# Designing a minibinder against TrkA

The target is the Trk system potassium uptake protein TrkA from Thermotogales.

Target sequence: MKVILVGEGKLVYHLARSLLSKGYNVTIVSKNREFCEDISKTLKLTVVNGDPTKIGVLESAEPTKEDILVALTQRDQDNLMVCQLARNMFTMGRVFSLVNDPDNLEIFKKLGFVYSISTTEILASMVEQKISLEDIINLIPVEEGKISILEVDIKQGSPMIGKRLGEVGFPKGALIGSIIRQGNVLIPHGGTVLEEGDRLLIISLAEVQPEVLKFLKIEE

Starting binder sequence: MKLTRDQLIELLQEEFPDLASGDLNYTYSTERQKIGDSTIVYVDDENEKPFDKARRLIQEIFSA

The two are predicted to dock like this:
Amino acid sequence: MKVILVGEGKLVYHLARSLLSKGYNVTIVSKNREFCEDISKTLKLTVVNGDPTKIGVLESAEPTKEDILVALTQRDQDNLMVCQLARNMFTMGRVFSLVNDPDNLEIFKKLGFVYSISTTEILASMVEQKISLEDIINLIPVEEGKISILEVDIKQGSPMIGKRLGEVGFPKGALIGSIIRQGNVLIPHGGTVLEEGDRLLIISLAEVQPEVLKFLKIEE
Amino acid sequence: MKLTRDQLIELLQEEFPDLASGDLNYTYSTERQKIGDSTIVYVDDENEKPFDKARRLIQEIFSA
């Protein structure tokens, strides 16, 4: 089993280096000849230089059904073509894609590429949460955005402070998965009492998120 | 009159598997070089046309 990274630039380089350091077999496919030559001098891996939307280029990476492909080019149409070839020509079961323009996520989703990620949408969500609420981070959309994972700091005035979790009527469709208190991780239960300064990791249905934020008295 | 994005997506879903399962006629050449513990493979696609229609459909989807 190997990981095939398609694209060029610092994201591809750093992802390849990280995967190699963990013992994975990595192949890079890139149309950028200079990038291919530079990375072959820097990392211990196979590099394929050519247009990844072409069958022969991807075939030269020797893909197998068990391999993982990650499309990371700067052009969403190229990423989609690579994903289509990986799935339909090479029968790969695990195909991931970067989506540069979040407006294109629905295209990838409708074509069955459920592991597509927009870094722009993730970053924008994180900034919007900081603008509206103190120390809230919407980490990563899960299950096509149906589930939200939030990190929220408990501030003075929250109705939760000093009460047991089992007694406060936390919104249905949400749960507190962990509490970070003074650098330590606590796993909450019904008898757990929240304190000012606690950092909560909250898992919720996306439609319940506004109720959770209101319940915690977090300002927009 | 243009097809909608959804119609183009449906067309791609129908045509791509048929193309991939068909008798594809393409050629390419490779040159392999070792650089230390690395291998670089240069690929020249001398006659690669089988998916030109699919590439155009994908372009249209993103323009729709």
């Amino acid at each position: 089993m190997k990981v095939i990274l398609v694209g060029e630039g610092k994201l591809v380089y750093h992802l390849a280096r990280s995967l190699l350091s963990k013992g994975y077999n990595v192949t890079i496919v890139s149309k950028n000849r200079e990038f291919c030559e530079d990375i072959s001098k820097t990392l211990k891996l196979t590099v394929v230089n050519g247009d990844p939307t072409k069958i022969g280029v991807l075939e030269s990476a020797e893909p197998t059904k068990e391999d993982i492909l990650v499309a990371l080019t700067q052009r969403d149409q190229d990423n989609l073509m690579v994903c289509q070839l990986a799935r339909n020509m090479f029968t790969m079961g695990r195909v991931f894609s970067l989506v540069n323009d979040p407006d294109n996520l629905e295209i990838f989703k409708k074509l069955g590429f459920v592991y597509s990620i927009s870094t722009t949408e993730i970053l924008a969500s994180m900034v919007e949460q900081k603008i509206s609420l103190e120390d809230i981070i919407n980490l990563i959309p899960v299950e096509e955005g149906k589930i939200s994972i939030l990190e929220v700091d408990i501030k003075q005035g929250s109705p939760m402070i000093g009460k047991r979790l089992g007694e406060v009527g936390f919104p249905k469709g949400a749960l507190i998965g962990s509490i970070i208190r003074q650098g330590n991780v606590l796993i909450p239960h019904g008898g757990t009492v929240l304190e000012e300064g606690d950092r909560l990791l909250i898992i919720s249905l996306a439609e319940v998120q506004p109720e959770v934020l209101k319940f915690l008295k977090i300002e927009e | 009159m243009k097809l909608t994005r959804d119609q183009l997506i449906e067309l791609l879903q129908e045509e791509f598997p048929d193309l991939a399962s068909g008798d594809l006629n393409y050629t390419y050449s490779t040159e392999r070089q070792k650089i230390g513990d690395s291998t670089i493979v240069y690929v020249d696609d001398e006659n690669e046309k089988p998916f030109d229609k699919a590439r155009r459909l994908i372009q249209e989807i993103f323009s729709a």

Every structure and every effect on binding described here is computed, not measured.

## The helical face

The first candidate is Phe16→Ile + Arg55→Ile. Phe16, in the binder's first helix, rests against target Met81, Gln84, Leu85 and Asn88. Arg55, in its second helix, hydrogen-bonds to the backbone of target Thr53 and lies against Lys54 and Met81. Relative to the starting design, the pair seems to strongly disfavor complex formation. No reliable bound structure emerges, so the cause is uncertain, although isoleucine can supply neither a broad ring nor a side-chain hydrogen bond. The starting design remains the parent sequence, the best so far and the basis for further swaps.

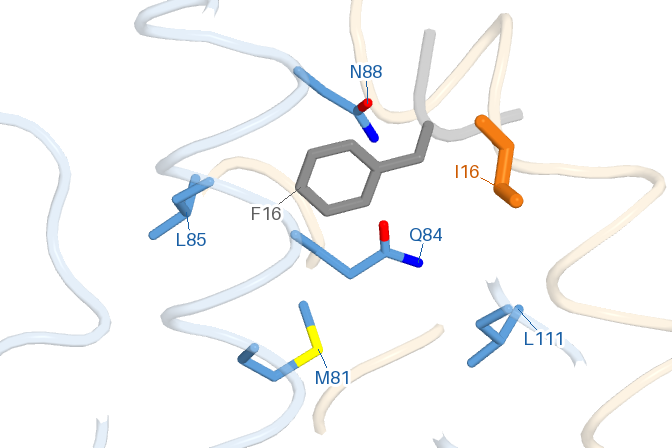
Phe16→Ile beside target Met81, Gln84, Leu85, Asn88 and Leu111, with the old side chain gray, the new one orange and target residues blue. In every panel, a dashed line is a polar contact in that particular model; the text follows the consensus of the predictions, so the two can differ.

Next comes Arg5→Gln + Val43→Ile + Phe51→Ile + Ile58→Leu. Binder Arg5 touches target Ile107, and Val43 meets target Asn49 and Val57. Phe51 covers target Ile55, Met81 and Leu85, while Ile58 contacts target Gln77, Leu80 and Met81. The model suggests that these swaps leave affinity far lower than before. It cannot place the binder with confidence, and no single swap can be blamed.

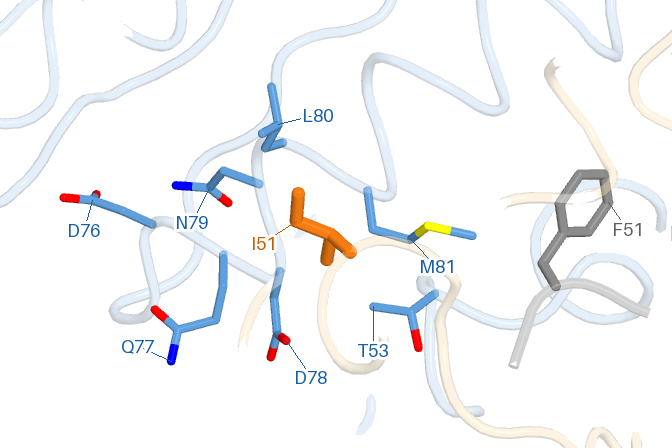
Phe51→Ile, with the variant laid onto the earlier design's pose, near target Thr53 and Asp76 through Met81.

In Gln13→Lys + Glu60→Gln, binder Gln13 starts out bonded to the backbone of target Lys110 and touching Leu111, while binder Glu60 has no lasting target contact. Predicted affinity goes up, and this candidate becomes the parent sequence. Lys13 keeps the same partners and Gln60 gains none, so the contacts do not explain the improvement.

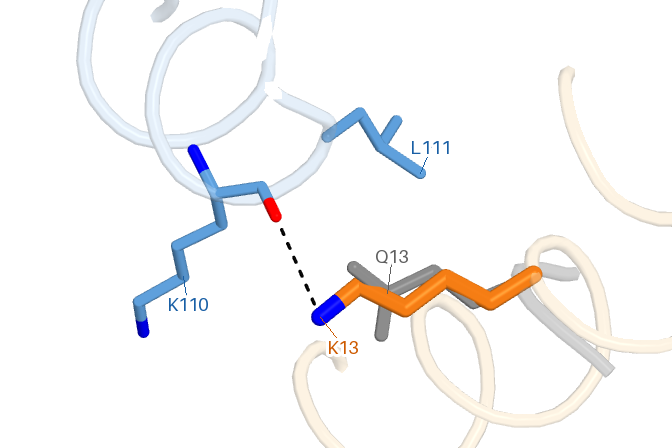
Gln13→Lys beside target Lys110 and Leu111.

## The paired strand and the flanking helices

Val41→Tyr + Tyr42→Leu alters the binder's second strand. Val41 pairs backbone to backbone with target Val47 and Asn49 and touches Val48. Binder Tyr42 lies against target Arg33 and Asn49 and hydrogen-bonds to Glu37. Relative to the parent sequence, the swaps seem to disfavor the modelled complex. Tyr41 adds contact with target Thr46, but Leu42 cannot bond to target Glu37. Binder Asp37 also loses its salt bridge to target Lys44, and binder Thr39 its backbone bond to target Leu45, suggesting a less well seated strand.

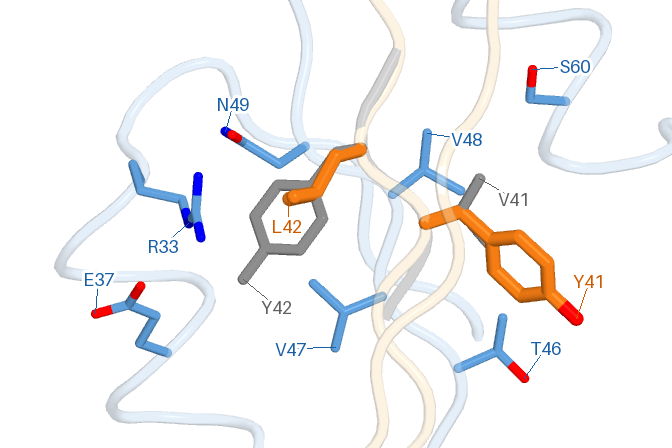
Val41→Tyr + Tyr42→Leu among target residues including Arg33, Glu37, Thr46, Val48 and Asn49.

The next candidate is Ile9→Glu + Phe16→Leu + Glu48→Arg + Phe62→Tyr. Binder Ile9 touches target Lys110 and Leu111, Phe16 sits on the target's Met81 helix, and Glu48 meets target Lys54 and the Ile55 backbone. Phe62 nestles among target Asp76, Gln77, Leu80, Asn104 and Ile107. The model puts affinity far lower than before. The binder shifts: Glu9 and Arg48 make no steady contact, Leu16 meets target Asn88 and Met89, and Tyr62 keeps only target Ile107. Adding polar groups to a largely nonpolar face may contribute.

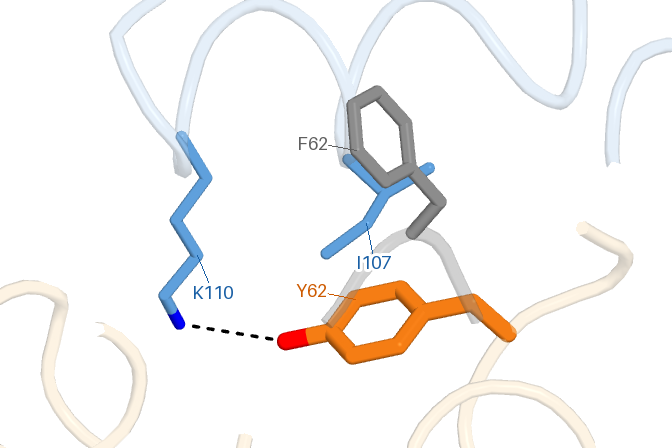
Phe62→Tyr, with the old binder laid onto the new pose, near target Ile107 and Lys110.

Tyr28→His + Tyr42→Trp replaces two hydrogen-bonding tyrosines. Tyr28, in the binder's first strand, rests on target Gly56 and bonds to Glu59, while binder Tyr42 bonds to target Glu37. Computed affinity falls sharply. His28 retains only target Gly56, and Trp42 touches target Arg33, Glu37 and Asn49 without a hydrogen bond. The likely lesson is that rings alone do not replace hydroxyls positioned to reach the glutamates.

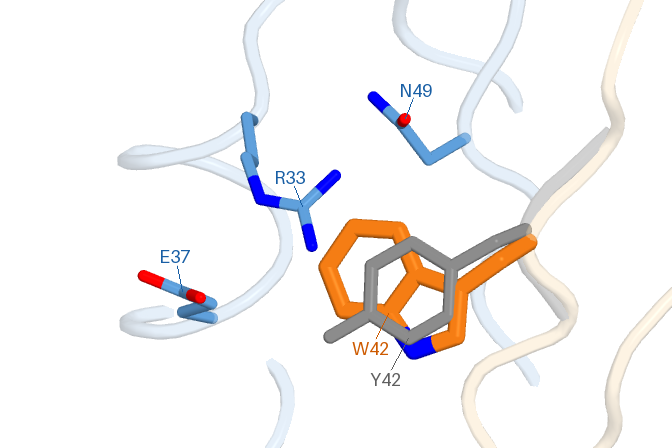
Tyr42→Trp beside target Arg33, Glu37 and Asn49.

Now consider Phe16→Tyr + Tyr28→Glu + Val41→Ile + Phe51→His. In the parent sequence, Phe16 and Phe51 share the patch around target Leu85, Tyr28 bonds to target Glu59, and Val41 pairs with the target strand. Relative to that parent, the set is predicted to strongly disfavor complex formation. Ile41 preserves its contacts, but Tyr16 keeps only target Asn88, Glu28 turns to target Ser60, and His51 loses steady contact. The more polar rings probably suit the hydrophobic patch poorly.

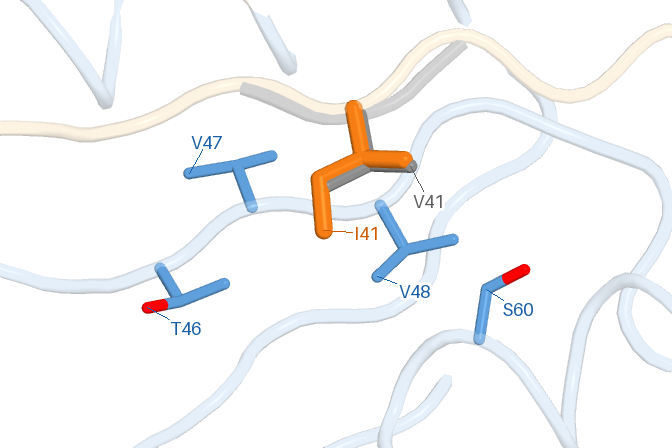
Val41→Ile beside target Thr46, Val47, Val48 and Ser60.

Val41→Ile + Glu48→Asp combines one of those swaps with a loop change. Binder Val41 lies on target Val48, while binder Glu48 touches target Lys54 and bonds to the Ile55 backbone. The model suggests that the pair leaves affinity higher than before, and both swaps enter the parent sequence. The new residues keep the old partners. Binder Ala54 now reaches target Met81, although binder Asp45 comes near the like-charged target Asp51. A snugger fit is plausible, but neither swap can be credited alone.

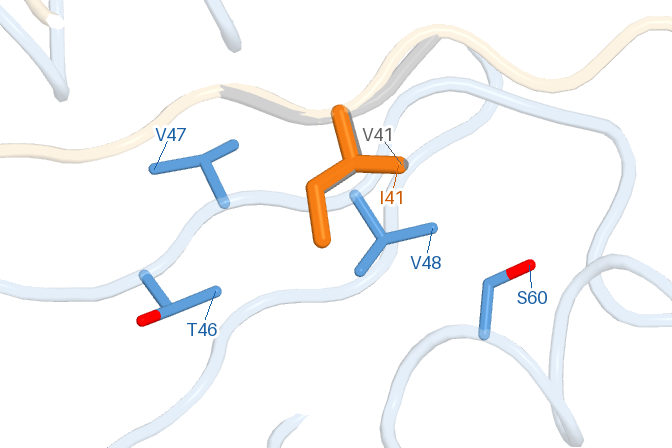
Val41→Ile with target Thr46, Val47, Val48 and Ser60.

Arg5→Trp + Lys13→Val + Val43→Trp + Phe62→Leu spans both helices and the paired strand. Binder Arg5 and Phe62 share target Ile107, Lys13 bonds to the backbone of target Lys110, and Val43 pairs with target Asn49 while touching Val57. Predicted affinity drops steeply. The model finds no dependable arrangement of the two chains. Tryptophan may be too bulky for binder position 43, but that remains conjecture.

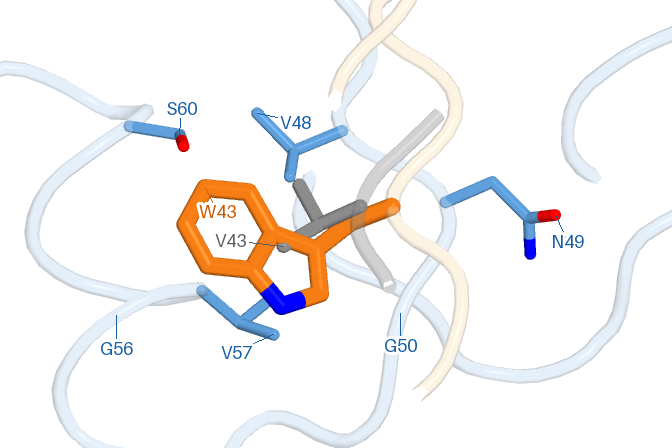
Val43→Trp among target Val48, Asn49, Gly50, Gly56, Val57 and Ser60.

## The surface around target Ile55 and Met81

The next candidate is Leu19→Met + Tyr26→Val + Tyr28→Phe + Arg55→Leu. Binder Leu19 grazes target Met89, both tyrosines bond to target Glu59, and Arg55 bonds to the backbone of target Thr53. Relative to the parent sequence, these swaps seem to strongly disfavor a complex in the model. There is no trustworthy pose to inspect, but the new side chains cannot make those hydrogen bonds, which may account for the loss.

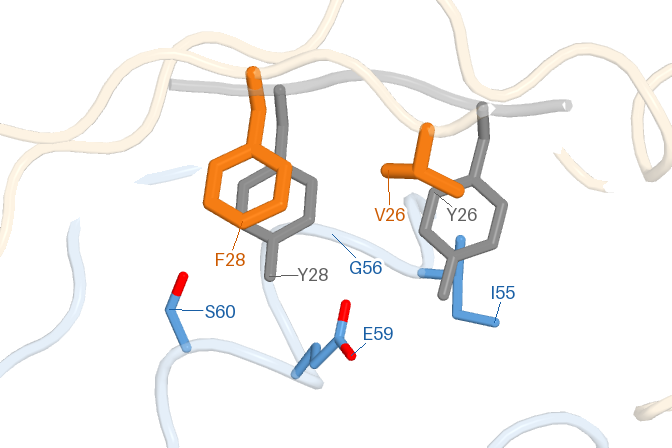
Tyr26→Val + Tyr28→Phe beside target Ile55, Gly56, Glu59 and Ser60.

Phe51→Tyr + Arg55→Asp changes the binder's second helix. Phe51 contacts target Ile55, Met81, Leu85 and Met89, and Arg55 spans target Thr53, Lys54 and Met81. The model suggests that affinity ends up far lower. Tyr51 takes over the backbone bond to target Thr53 but gives up Leu85 and Met89, while Asp55 retains only target Met81. Binder Asp45 also loses a salt bridge to target Lys54. The new hydrogen bond apparently cannot repay these losses.

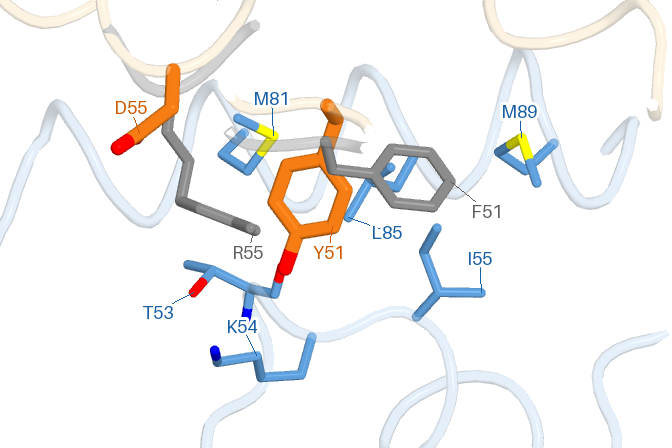
Phe51→Tyr + Arg55→Asp among target Thr53, Lys54, Ile55, Met81, Leu85 and Met89.

In Phe16→Met + Ile35→Val, the outgoing phenylalanine touches target Met81, Gln84 and Asn88, and the isoleucine only brushes target Ser40 and Lys41. Predicted affinity is about flat, and the parent sequence stays. Met16 lies against target Gln84, Leu85 and Asn88, and Val35 against target Ser40. Flexible, nonpolar methionine appears able to stand in for the ring.

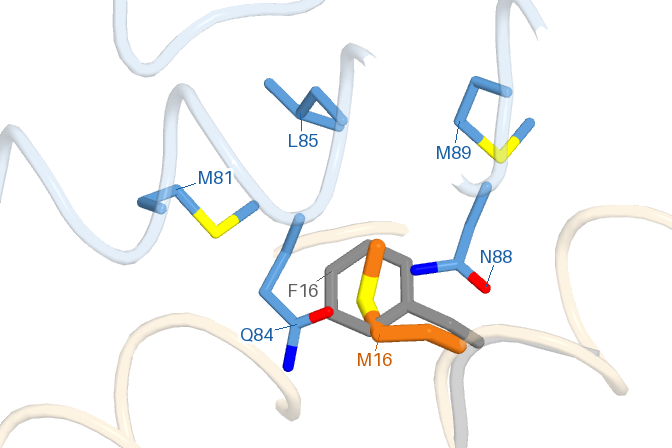
Phe16→Met beside target Met81, Gln84, Leu85, Asn88 and Met89.

Tyr26→Phe + Ile35→Tyr again changes the lightly engaged binder Ile35, along with a loop tyrosine that rests on target Ile55 and bonds to Glu59. Relative to the parent sequence, the pair is expected to disfavor complex formation. Phe26 still touches target Ile55, and Tyr35 meets target Ser40. The missing hydroxyl bond is a likely cost, though added bulk at binder position 35 could also matter.

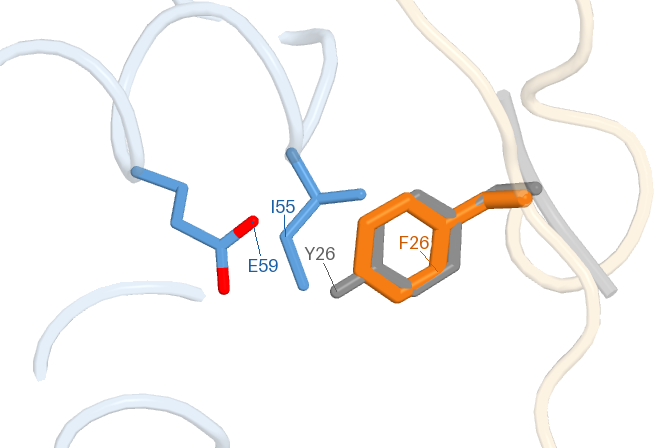
Tyr26→Phe beside target Ile55 and Glu59.

Phe51→Tyr + Phe62→Glu replaces one ring between target Ile55 and the Met81 helix, and another in the pocket around target Leu80 and Ile107. The model leaves affinity far lower than before. Tyr51 keeps only target Ile55 and Leu85, while Glu62 trades all its packing for a backbone hydrogen bond with target Asn104. Both sites probably prefer a nonpolar ring.

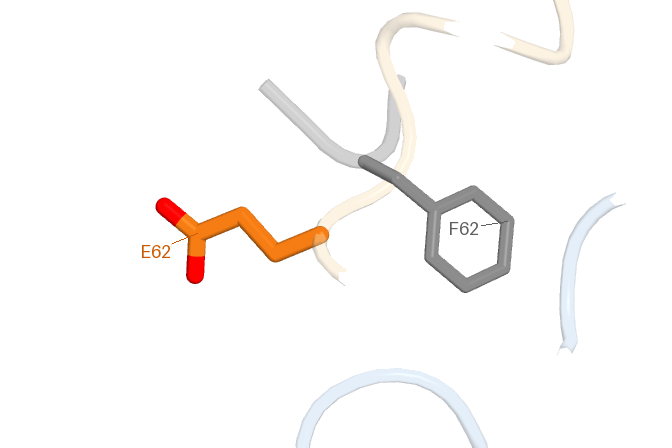
Phe62→Glu, with the old binder laid onto the new pose and no target residue near enough to be drawn.

## The polar rim and the nonpolar patches

The next candidate is Pro17→Lys + Asn25→Asp + Ile35→Val + Asp45→Val. Binder Pro17 and Asn25 have no steady target partners, and Ile35 skims target Ser40 and Lys41. Binder Asp45 forms a salt bridge with target Lys54 but sits close to target Asp51. Computed affinity rises, and all four swaps join the parent sequence. Val45 rests on target Lys54 and Val35 on target Ser40, while binder Leu12 gains target Gln84, and binder Phe16 and Leu19 gain target Met89. Relief of charge repulsion may outweigh the lost salt bridge, though no candidate isolates that swap.

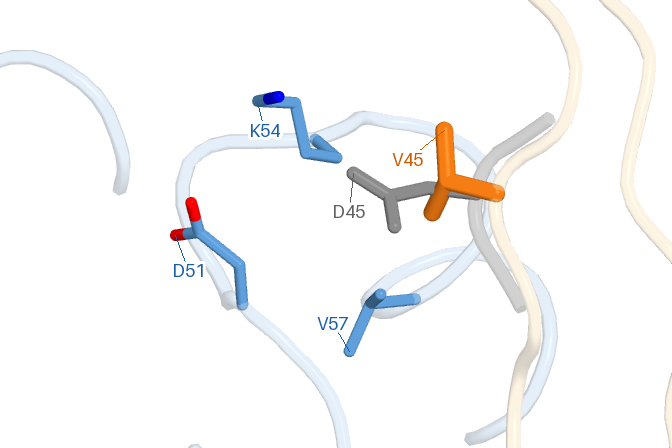
Asp45→Val beside target Asp51, Lys54 and Val57.

Ile9→Asp + Phe51→Leu changes the binder residues that cover target Lys110 and Leu111, and target Ile55, Met81, Leu85 and Met89, respectively. Relative to the parent sequence, the swaps seem to strongly disfavor the predicted complex. Asp9 keeps only target Leu111, and Leu51 no longer reaches target Met89. Binder Leu12 loses its packing and Lys13 its hydrogen bond, suggesting that a charge at position 9, a smaller residue at 51, or both loosen the first helix.

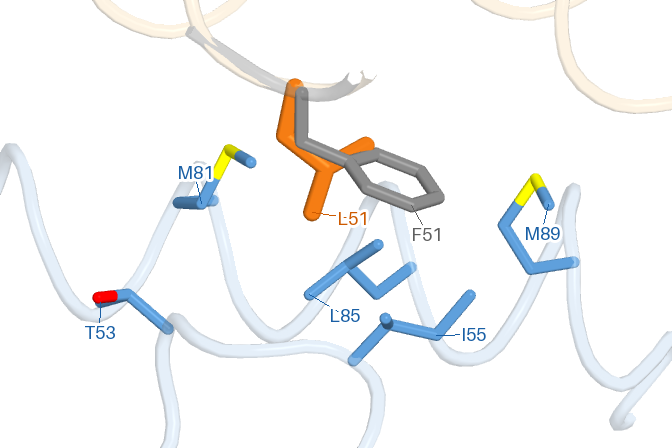
Phe51→Leu among target Thr53, Ile55, Met81, Leu85 and Met89.

Arg32→Lys + Gln59→Arg involves binder residues that only graze target Glu62 and Gln77, respectively. The model suggests that affinity stays about where it was, so the parent sequence is kept. Lys32 has no steady contact, and Arg59 still just skims target Gln77. Both positions are probably too peripheral for these swaps to matter much.

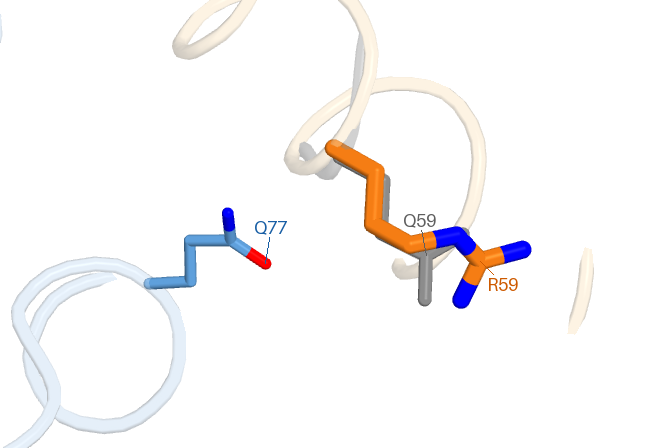
Gln59→Arg beside target Gln77.

## The interface as a whole

The best design carries Gln13→Lys + Pro17→Lys + Asn25→Asp + Ile35→Val + Val41→Ile + Asp45→Val + Glu48→Asp + Glu60→Gln. It is predicted to bind far better than the starting design, with a confidently modelled interface.

Final binder sequence: MKLTRDQLIELLKEEFKDLASGDLDYTYSTERQKVGDSTIIYVDVENDKPFDKARRLIQQIFSA

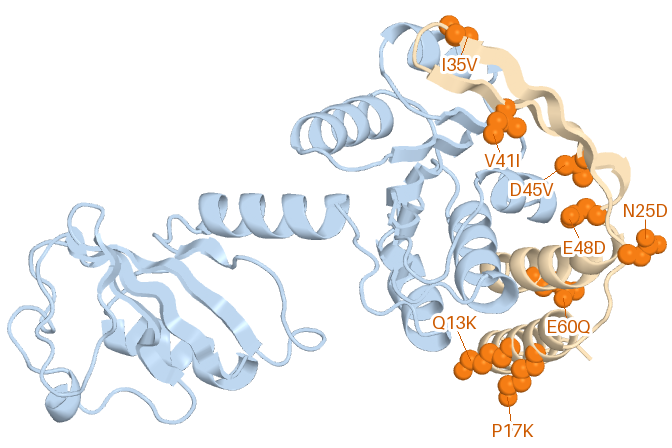
The final complex, with the target pale blue, the binder pale orange and side chains that differ from the start as orange spheres.

The predictions favor a binder that pairs a strand with TrkA and covers its helices with nonpolar side chains. Binder residues 39, 41 and 43 supply backbone bonds to target Leu45, Val47 and Asn49, with compact, branched side chains preferred at 41 and 43. On the binder's helices, the favored residues are isoleucine at 9, phenylalanine or methionine at 16, and phenylalanine at 51 and 62.

Around this core, the predictions favor binder tyrosines at 26 and 28 for target Glu59, tyrosine at 42 for target Glu37, and arginine at 55 for the backbone of target Thr53. A neutral residue at binder position 45 appears to suit the neighborhood of target Asp51. Because the swaps come in groups, each preference is an inference. Taken together, they argue against removing the tyrosine hydroxyls, crowding the paired strand with larger rings, and placing charged or polar groups on the hydrophobic patches.